Designing a nanobody against an Enterococcus WYL domain-containing protein

The target is a WYL domain-containing protein from Enterococcus, possibly a single domain of it: MIATQQKEYRNIPFKVRLSDKGKEHFLKNKFPNMRLTVTDNDSFILGEFNNNELPFLTNYFLGFGEHVEILEPKILRQEYMMLIEKLLSRYKE

The starting nanobody is: QVQLVESGGALVQPGGSLRLSCAASGFTSDDYLARWYRQAPGKEREWVAGMQSLTGSTSYEDSVKGRFTISRDDARNTVYLQMNSLKPEDTAVYYCNVYDDEEYWGQGTQVTVSS

Predicted complex (target, then binder):
């Protein structure tokens, strides 16, 4: 498959879960197009992204450490998993 | 039932090339993470390469970057690993892995790099 045939996706909705520390981190370093929703037990960020923003978004959430969980969409979760696997591979051996 | 079958493993001299194939059957998703792992005798299995099917994003373990390329052919439901400039340390059983809400593994194919 030649990369020039890849689909471009825009305004893809995303949802991530935050711990209390994740919420504190978000409030100090948020972007205007991200919306925080707080319930009794959980905090969430809702937003949208374009396909070409995946590297930026995965690195942004990496800065939350263990205080974030990407829930949707599948492509964001899987790009994040691939980033984590790459990073982990540098510490195995 | 999903099955992954790797092929293309062989004995090859240092500096040579091989292409591994991972044919999927019973798998119909077009939004998945394809990965290759390898395991040398007496060692833990290690991640080698990954690719997201929709975006085409790829990532590689440092020692194979620039030498190995992961790719796919949707018409044949097959994932590939092109391995160039092979070194003795690339000797291992190579496993195909596909992740799509569930994780699937192949049985492996042996690659041996030796003069």

The site is a helical stretch of the target, where hydrophobic I75, M81 and M82 lie among polar and charged residues. The binder's CDR1 and CDR3 loops meet target K74 and M81, while CDR2 hydrogen-bonds to target Q78 and E79. The framework contributes too: binder W47 rests against target E85, K86 and S89, and binder D62 forms salt bridges with target K86 and R90.

Numbering is sequential along each chain, without an antibody scheme. Every structure and outcome here is computed, with nothing measured in a laboratory. Each trial is made from, and compared with, the best design so far.

Trial 1. What do D31E and L33I do in CDR1?

Prediction: They are tolerated, with no gain. The longer E31 reaches the backbone of target I75, and I33 covers target Q78, M81 and M82 as leucine does. Both replacements conserve the original chemistry.

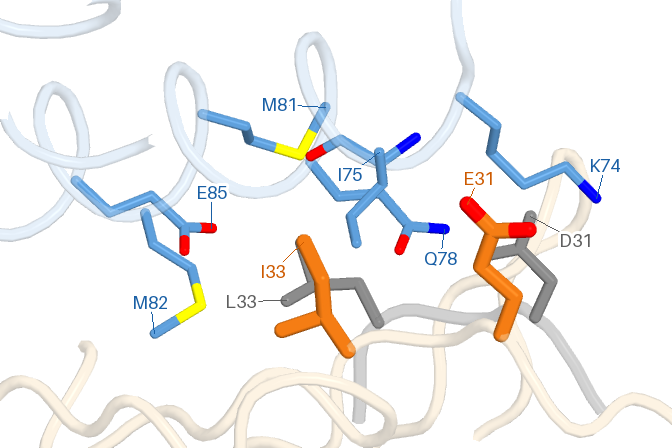
D31E and L33I near target K74, I75, Q78, M81 and M82, with old side chains gray, new ones orange and target residues blue. Throughout, dashed lines are the polar contacts of just the one model drawn; the text follows the consensus of the predictions, so the two can differ.

Trial 2. How do L33W in CDR1 and L54D in CDR2 fare?

Prediction: The pair is severely damaging, and no reliable binding pose emerges. Tryptophan may be too bulky beside target Q78, M81 and M82, while aspartate puts a charge where leucine meets target I75. Either could be responsible.

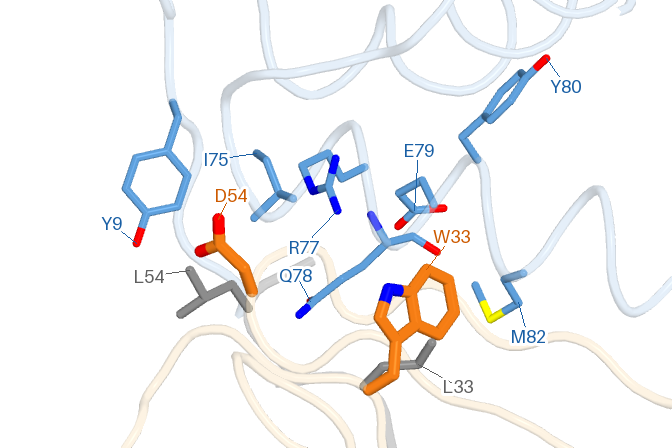
L33W and L54D, overlaid on the earlier pose, near target I75, Q78 and M82.

Trial 3. What about L54F with Y99P in CDR3?

Prediction: Modelled binding is far weaker, and the binder cannot be placed with confidence. Proline removes the ring lying against target M81 and constrains the loop, while phenylalanine may crowd target I75.

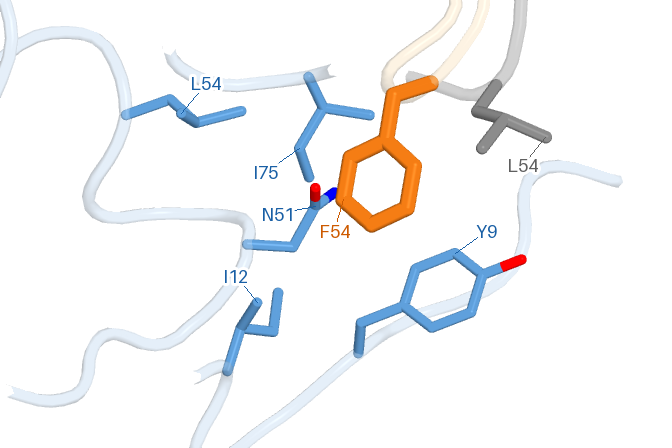
L54F, overlaid on the earlier pose, near target Y9, L54 and I75.

Trial 4. What follows from R35M in CDR1 and G56S in CDR2?

Prediction: Computed binding is about the same. M35 loses the salt bridge to target E85 but still lies against it, now joined in that packing by binder Y37. S56 only grazes the target. The salt bridge appears dispensable here.

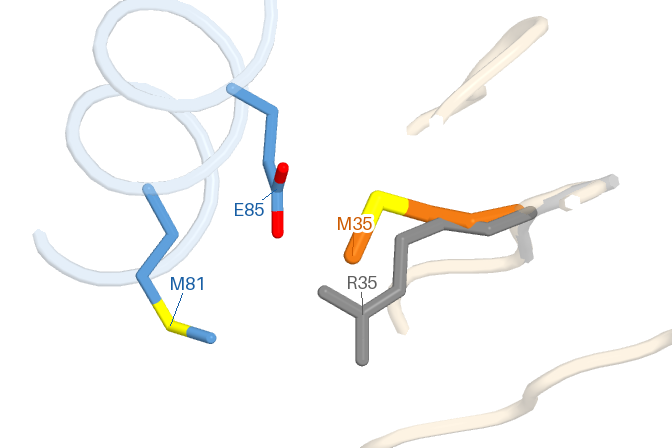
R35M beside target M81 and E85.

Trial 5. How does D31K perform with T58M in CDR2?

Prediction: The variant holds level in silico. K31 trades contact with target K74 for contact with I75 and a backbone hydrogen bond to Q78, while M58 just brushes target M82. Position 31 does not seem to need a negative charge.

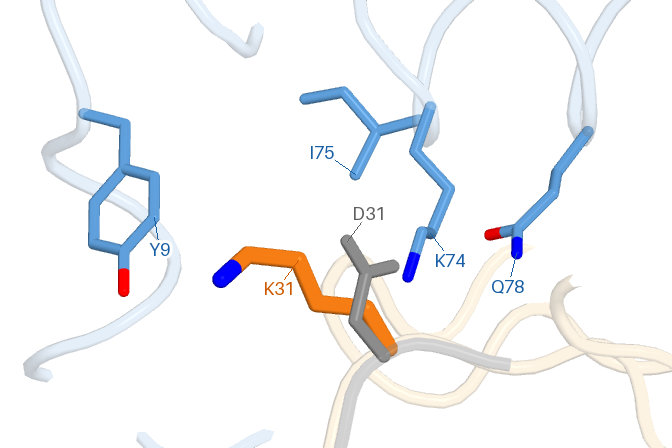
D31K beside target K74, I75 and Q78.

Trial 6. What happens with S29E and Y32R in CDR1?

Prediction: Expected binding is weaker. E29 gains a salt bridge to target K74, but R32, like the tyrosine it replaces, hardly reaches target Q78, and binder L33 loses target M81. An added charge pair does not guarantee a better interface.

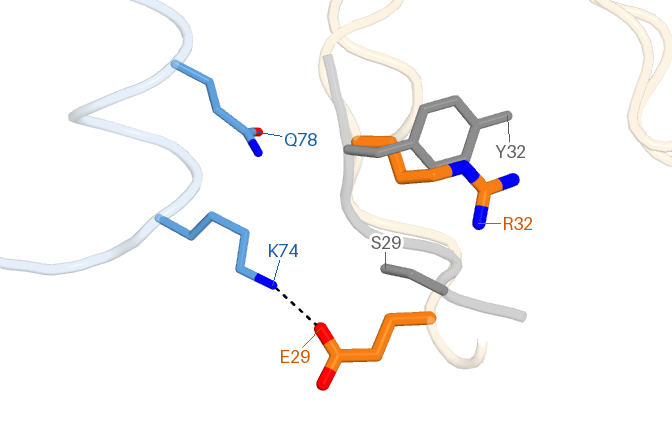
S29E and Y32R near target K74 and Q78.

Trial 7. What is the effect of T55S in CDR2 and Y99F in CDR3?

Prediction: The pair outperforms the starting design in silico and is carried forward. S55 keeps the hydrogen bond to target E79, although it and binder L54 lose contact with target I75. F99 stays against target M81, and its backbone gains a hydrogen bond to target Q78. Each trims a side chain while keeping its apparently useful group, but neither can be credited alone.

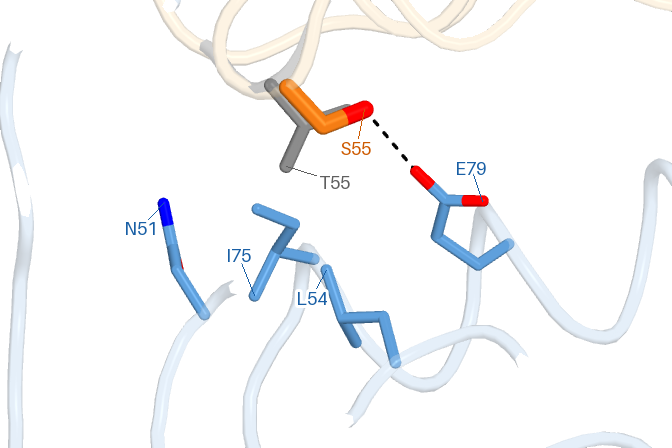
T55S near target I75 and E79.

Trial 8. How do D31G and L33M fare together?

Prediction: They are tolerated but bring no gain, so neither is kept. The G31 backbone hydrogen-bonds to target Q78, and binder D30 gains a salt bridge to target K74 as D101 loses one. M33 meets target Q78 and M81, as leucine does.

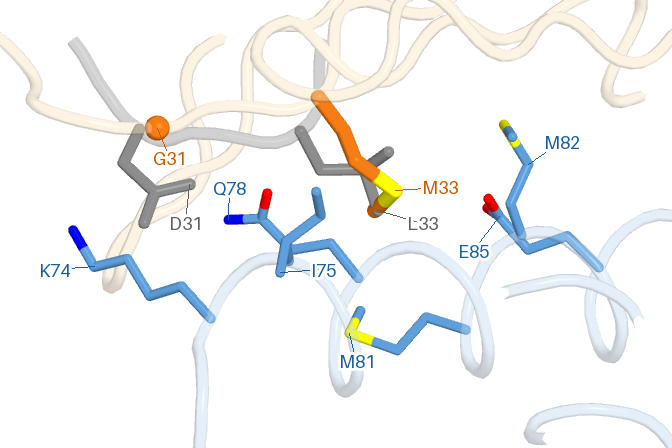
D31G and L33M near target K74, Q78 and M81.

Trial 9. What do Q52R and S57D do in CDR2?

Prediction: Modelled binding is much weaker, with no dependable pose. The original residues hydrogen-bond to target Q78 and E79, respectively. Aspartate could repel E79, and arginine may not fit where glutamine sits.

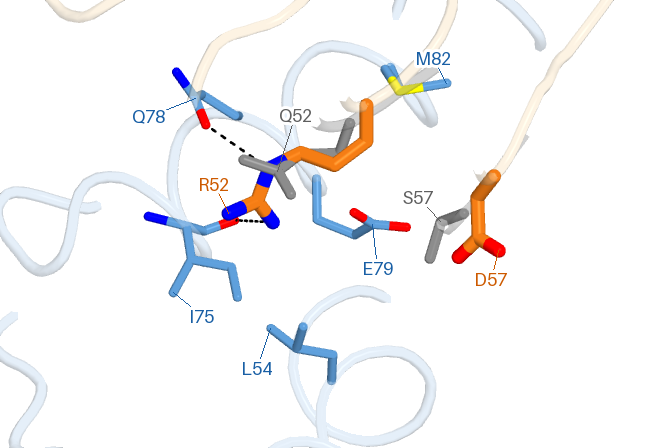
Q52R and S57D near target I75, Q78 and E79.

Trial 10. And S53A with S55M, in the same loop?

Prediction: Computed binding is essentially unchanged. Position 53 has no lasting target contact either way. M55 gives up the hydrogen bond to target E79 but reaches target Y9, N51 and L54, which may compensate.

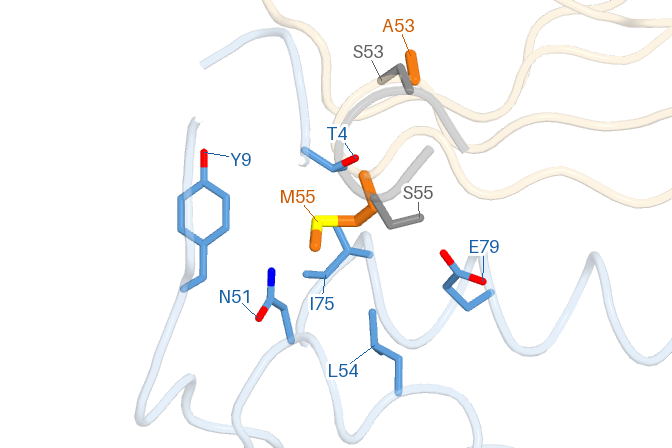
S53A and S55M near target Y9, N51, L54 and E79.

Trial 11. What does D31G do alone?

Prediction: It is advantageous and joins the best design so far. Aspartate's contact with target K74 gives way to a backbone hydrogen bond to target Q78. Binder D30 replaces D101 in pairing with K74, and binder L54 regains target I75. Glycine's flexibility may help the loop settle, since E31 and K31 make the same backbone bond in variants that gain nothing. Comparison with trial 8 suggests that L33M cancels the benefit there.

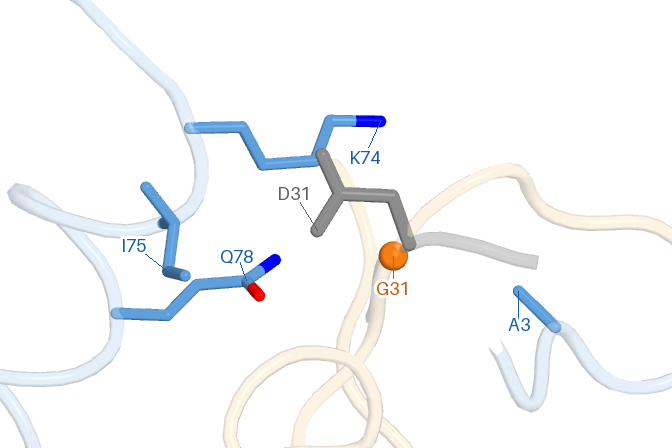
D31G near target K74, I75 and Q78.

Trial 12. How do F27Y in CDR1 and F99I in CDR3 perform?

Prediction: They underperform in silico, and the pose shifts. Position 27 loses its backbone hydrogen bond to target M1, and I99 only skims target M81, where the ring had rested. Binder L33 also loses M81, and binder D30 loses its salt bridge to target K74.

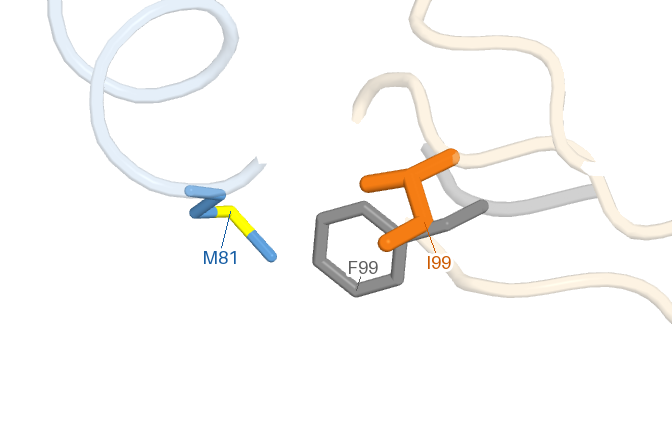
F99I beside target M81.

Trial 13. What does G56S do alone?

Prediction: It is tolerated without benefit and is not kept. Neither glycine nor serine makes a steady contact with the target from this CDR2 position.

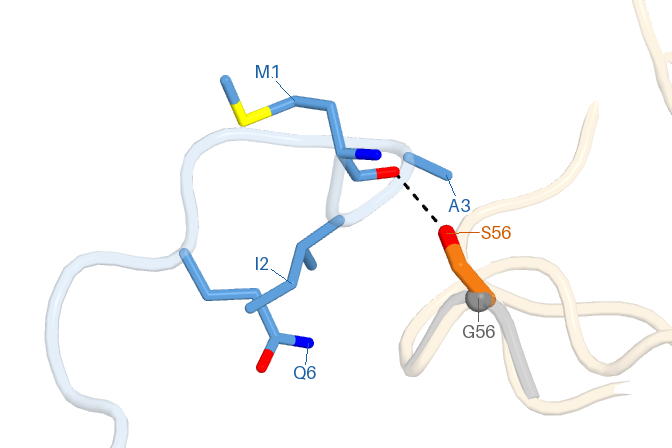
G56S with target M1, I2, A3 and Q6.

Trial 14. What comes of L33Q and S57K?

Prediction: Expected binding is far weaker, and the complex has no trustworthy pose. Glutamine brings a polar group to target M81 and M82. Lysine might complement target E79 in charge, but may be too long to replace serine's hydrogen bond. The two effects cannot be separated.

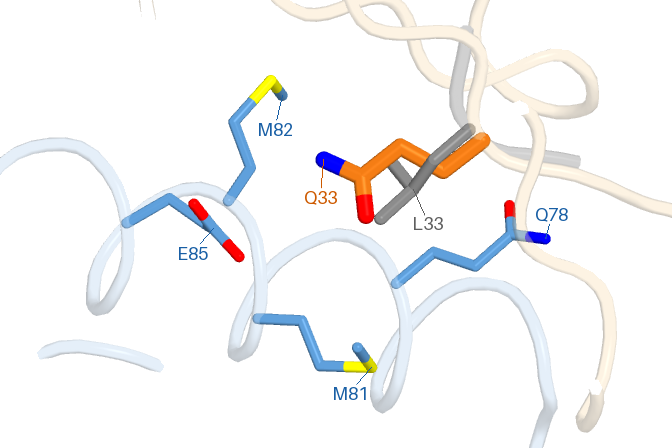
L33Q near target Q78, M81 and M82.

Trial 15. How does CDR1 take D30W and Y32L?

Prediction: The pair is highly damaging, leaving the binder's placement uncertain. Tryptophan cannot form D30's salt bridge to target K74, and leucine removes the ring that touches target I2. The backbone bond from position 32 to target Q78 may also suffer.

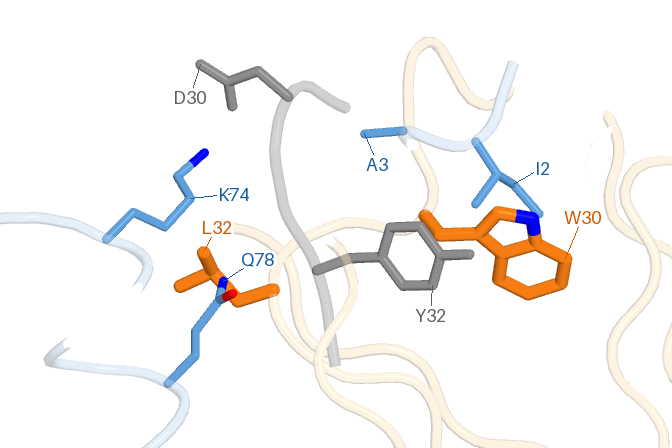
D30W and Y32L, overlaid on the earlier pose, near target I2, K74 and Q78.

Trial 16. What about S29W in CDR1?

Prediction: Modelled binding is weaker. The S29 backbone hydrogen-bonds to the backbone of target M1 and A3, whereas W29 holds no stable contact. Its bulk may keep the target's N-terminus from lying alongside the loop.

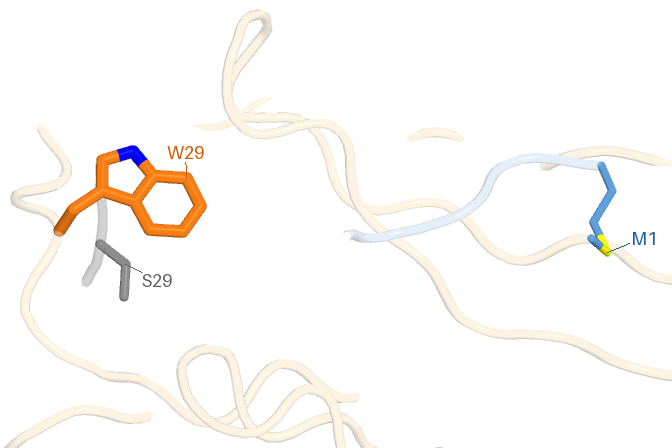
S29W with target M1.

Trial 17. And S29I?

Prediction: It underperforms by a wide margin in silico, with no reliable pose. Isoleucine branches close to the backbone and may disfavor the shape that pairs with target M1 and A3. The contacts do not show why it fares worse than tryptophan.

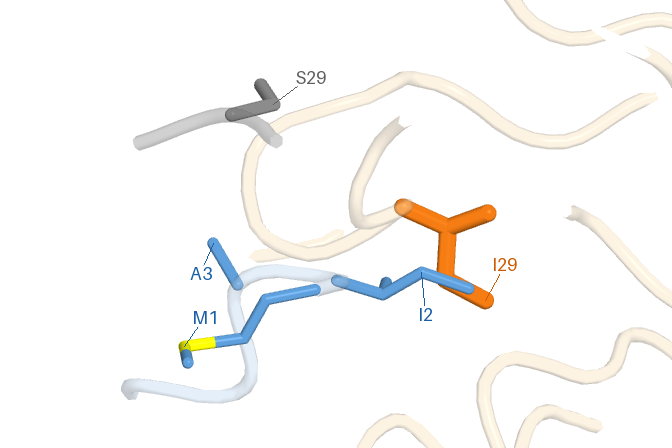
S29I, overlaid on the earlier pose, near target M1, I2 and A3.

Trial 18. What happens when L33M is paired with Q52N?

Prediction: Computed binding is stronger, and both replacements are kept. The shorter N52 retains the hydrogen bond to target Q78 and adds bonds to target E79 and the I75 backbone. M33 touches target Q78 and M82 but loses M81. Elsewhere, the binder's G31 backbone switches from target Q78 to K74, binder L54 gains K74, and binder R35 and Y37 lose some contact with target E85. The new N52 bonds plausibly explain the gain, but Q52N is not tested alone.

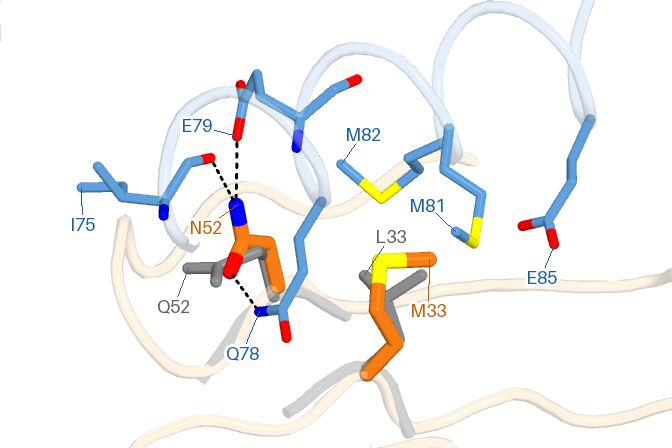
Q52N and L33M near target I75, Q78, E79 and M82.

The best design overall carries D31G, L33M, Q52N, T55S and Y99F. Its predicted binding is far stronger than the starting design's, and its interface is modelled with confidence.

Its sequence is: QVQLVESGGALVQPGGSLRLSCAASGFTSDGYMARWYRQAPGKEREWVAGMNSLSGSTSYEDSVKGRFTISRDDARNTVYLQMNSLKPEDTAVYYCNVFDDEEYWGQGTQVTVSS

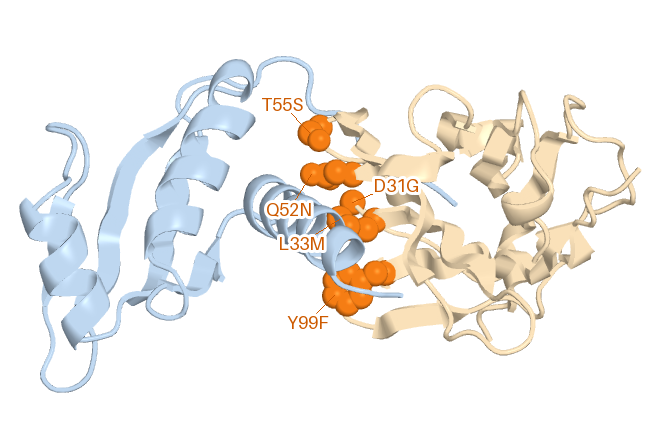
The whole final complex, with the target pale blue, the binder pale orange and side chains that differ from the start as orange spheres.

Against this target, the predictions favor short polar side chains in CDR2, where binder N52, S55 and S57 hydrogen-bond around target Q78 and E79, although position 55 can also accept methionine. In CDR1 they favor a small S29, an acidic D30 facing target K74, and glycine at 31, with the loop's backbone supplying hydrogen bonds.

The favored packing comes from leucine or methionine at binder 33 against target Q78 and M82, leucine at binder 54 against target I75, and an aromatic ring at binder 99 against target M81. Binder W47, D62 and D100 also carry the modelled interface, through packing or salt bridges, but no trial varies them. Binder positions 35, 53, 56 and 58 tolerate the replacements tried.

The predictions argue most directly against bulky or branched side chains at binder 29. Paired replacements, where blame is less certain, also warn against tryptophan or glutamine at 33, charges at 52, 54 or 57, phenylalanine at 54, and losing the acid at 30 or the rings at 32 and 99.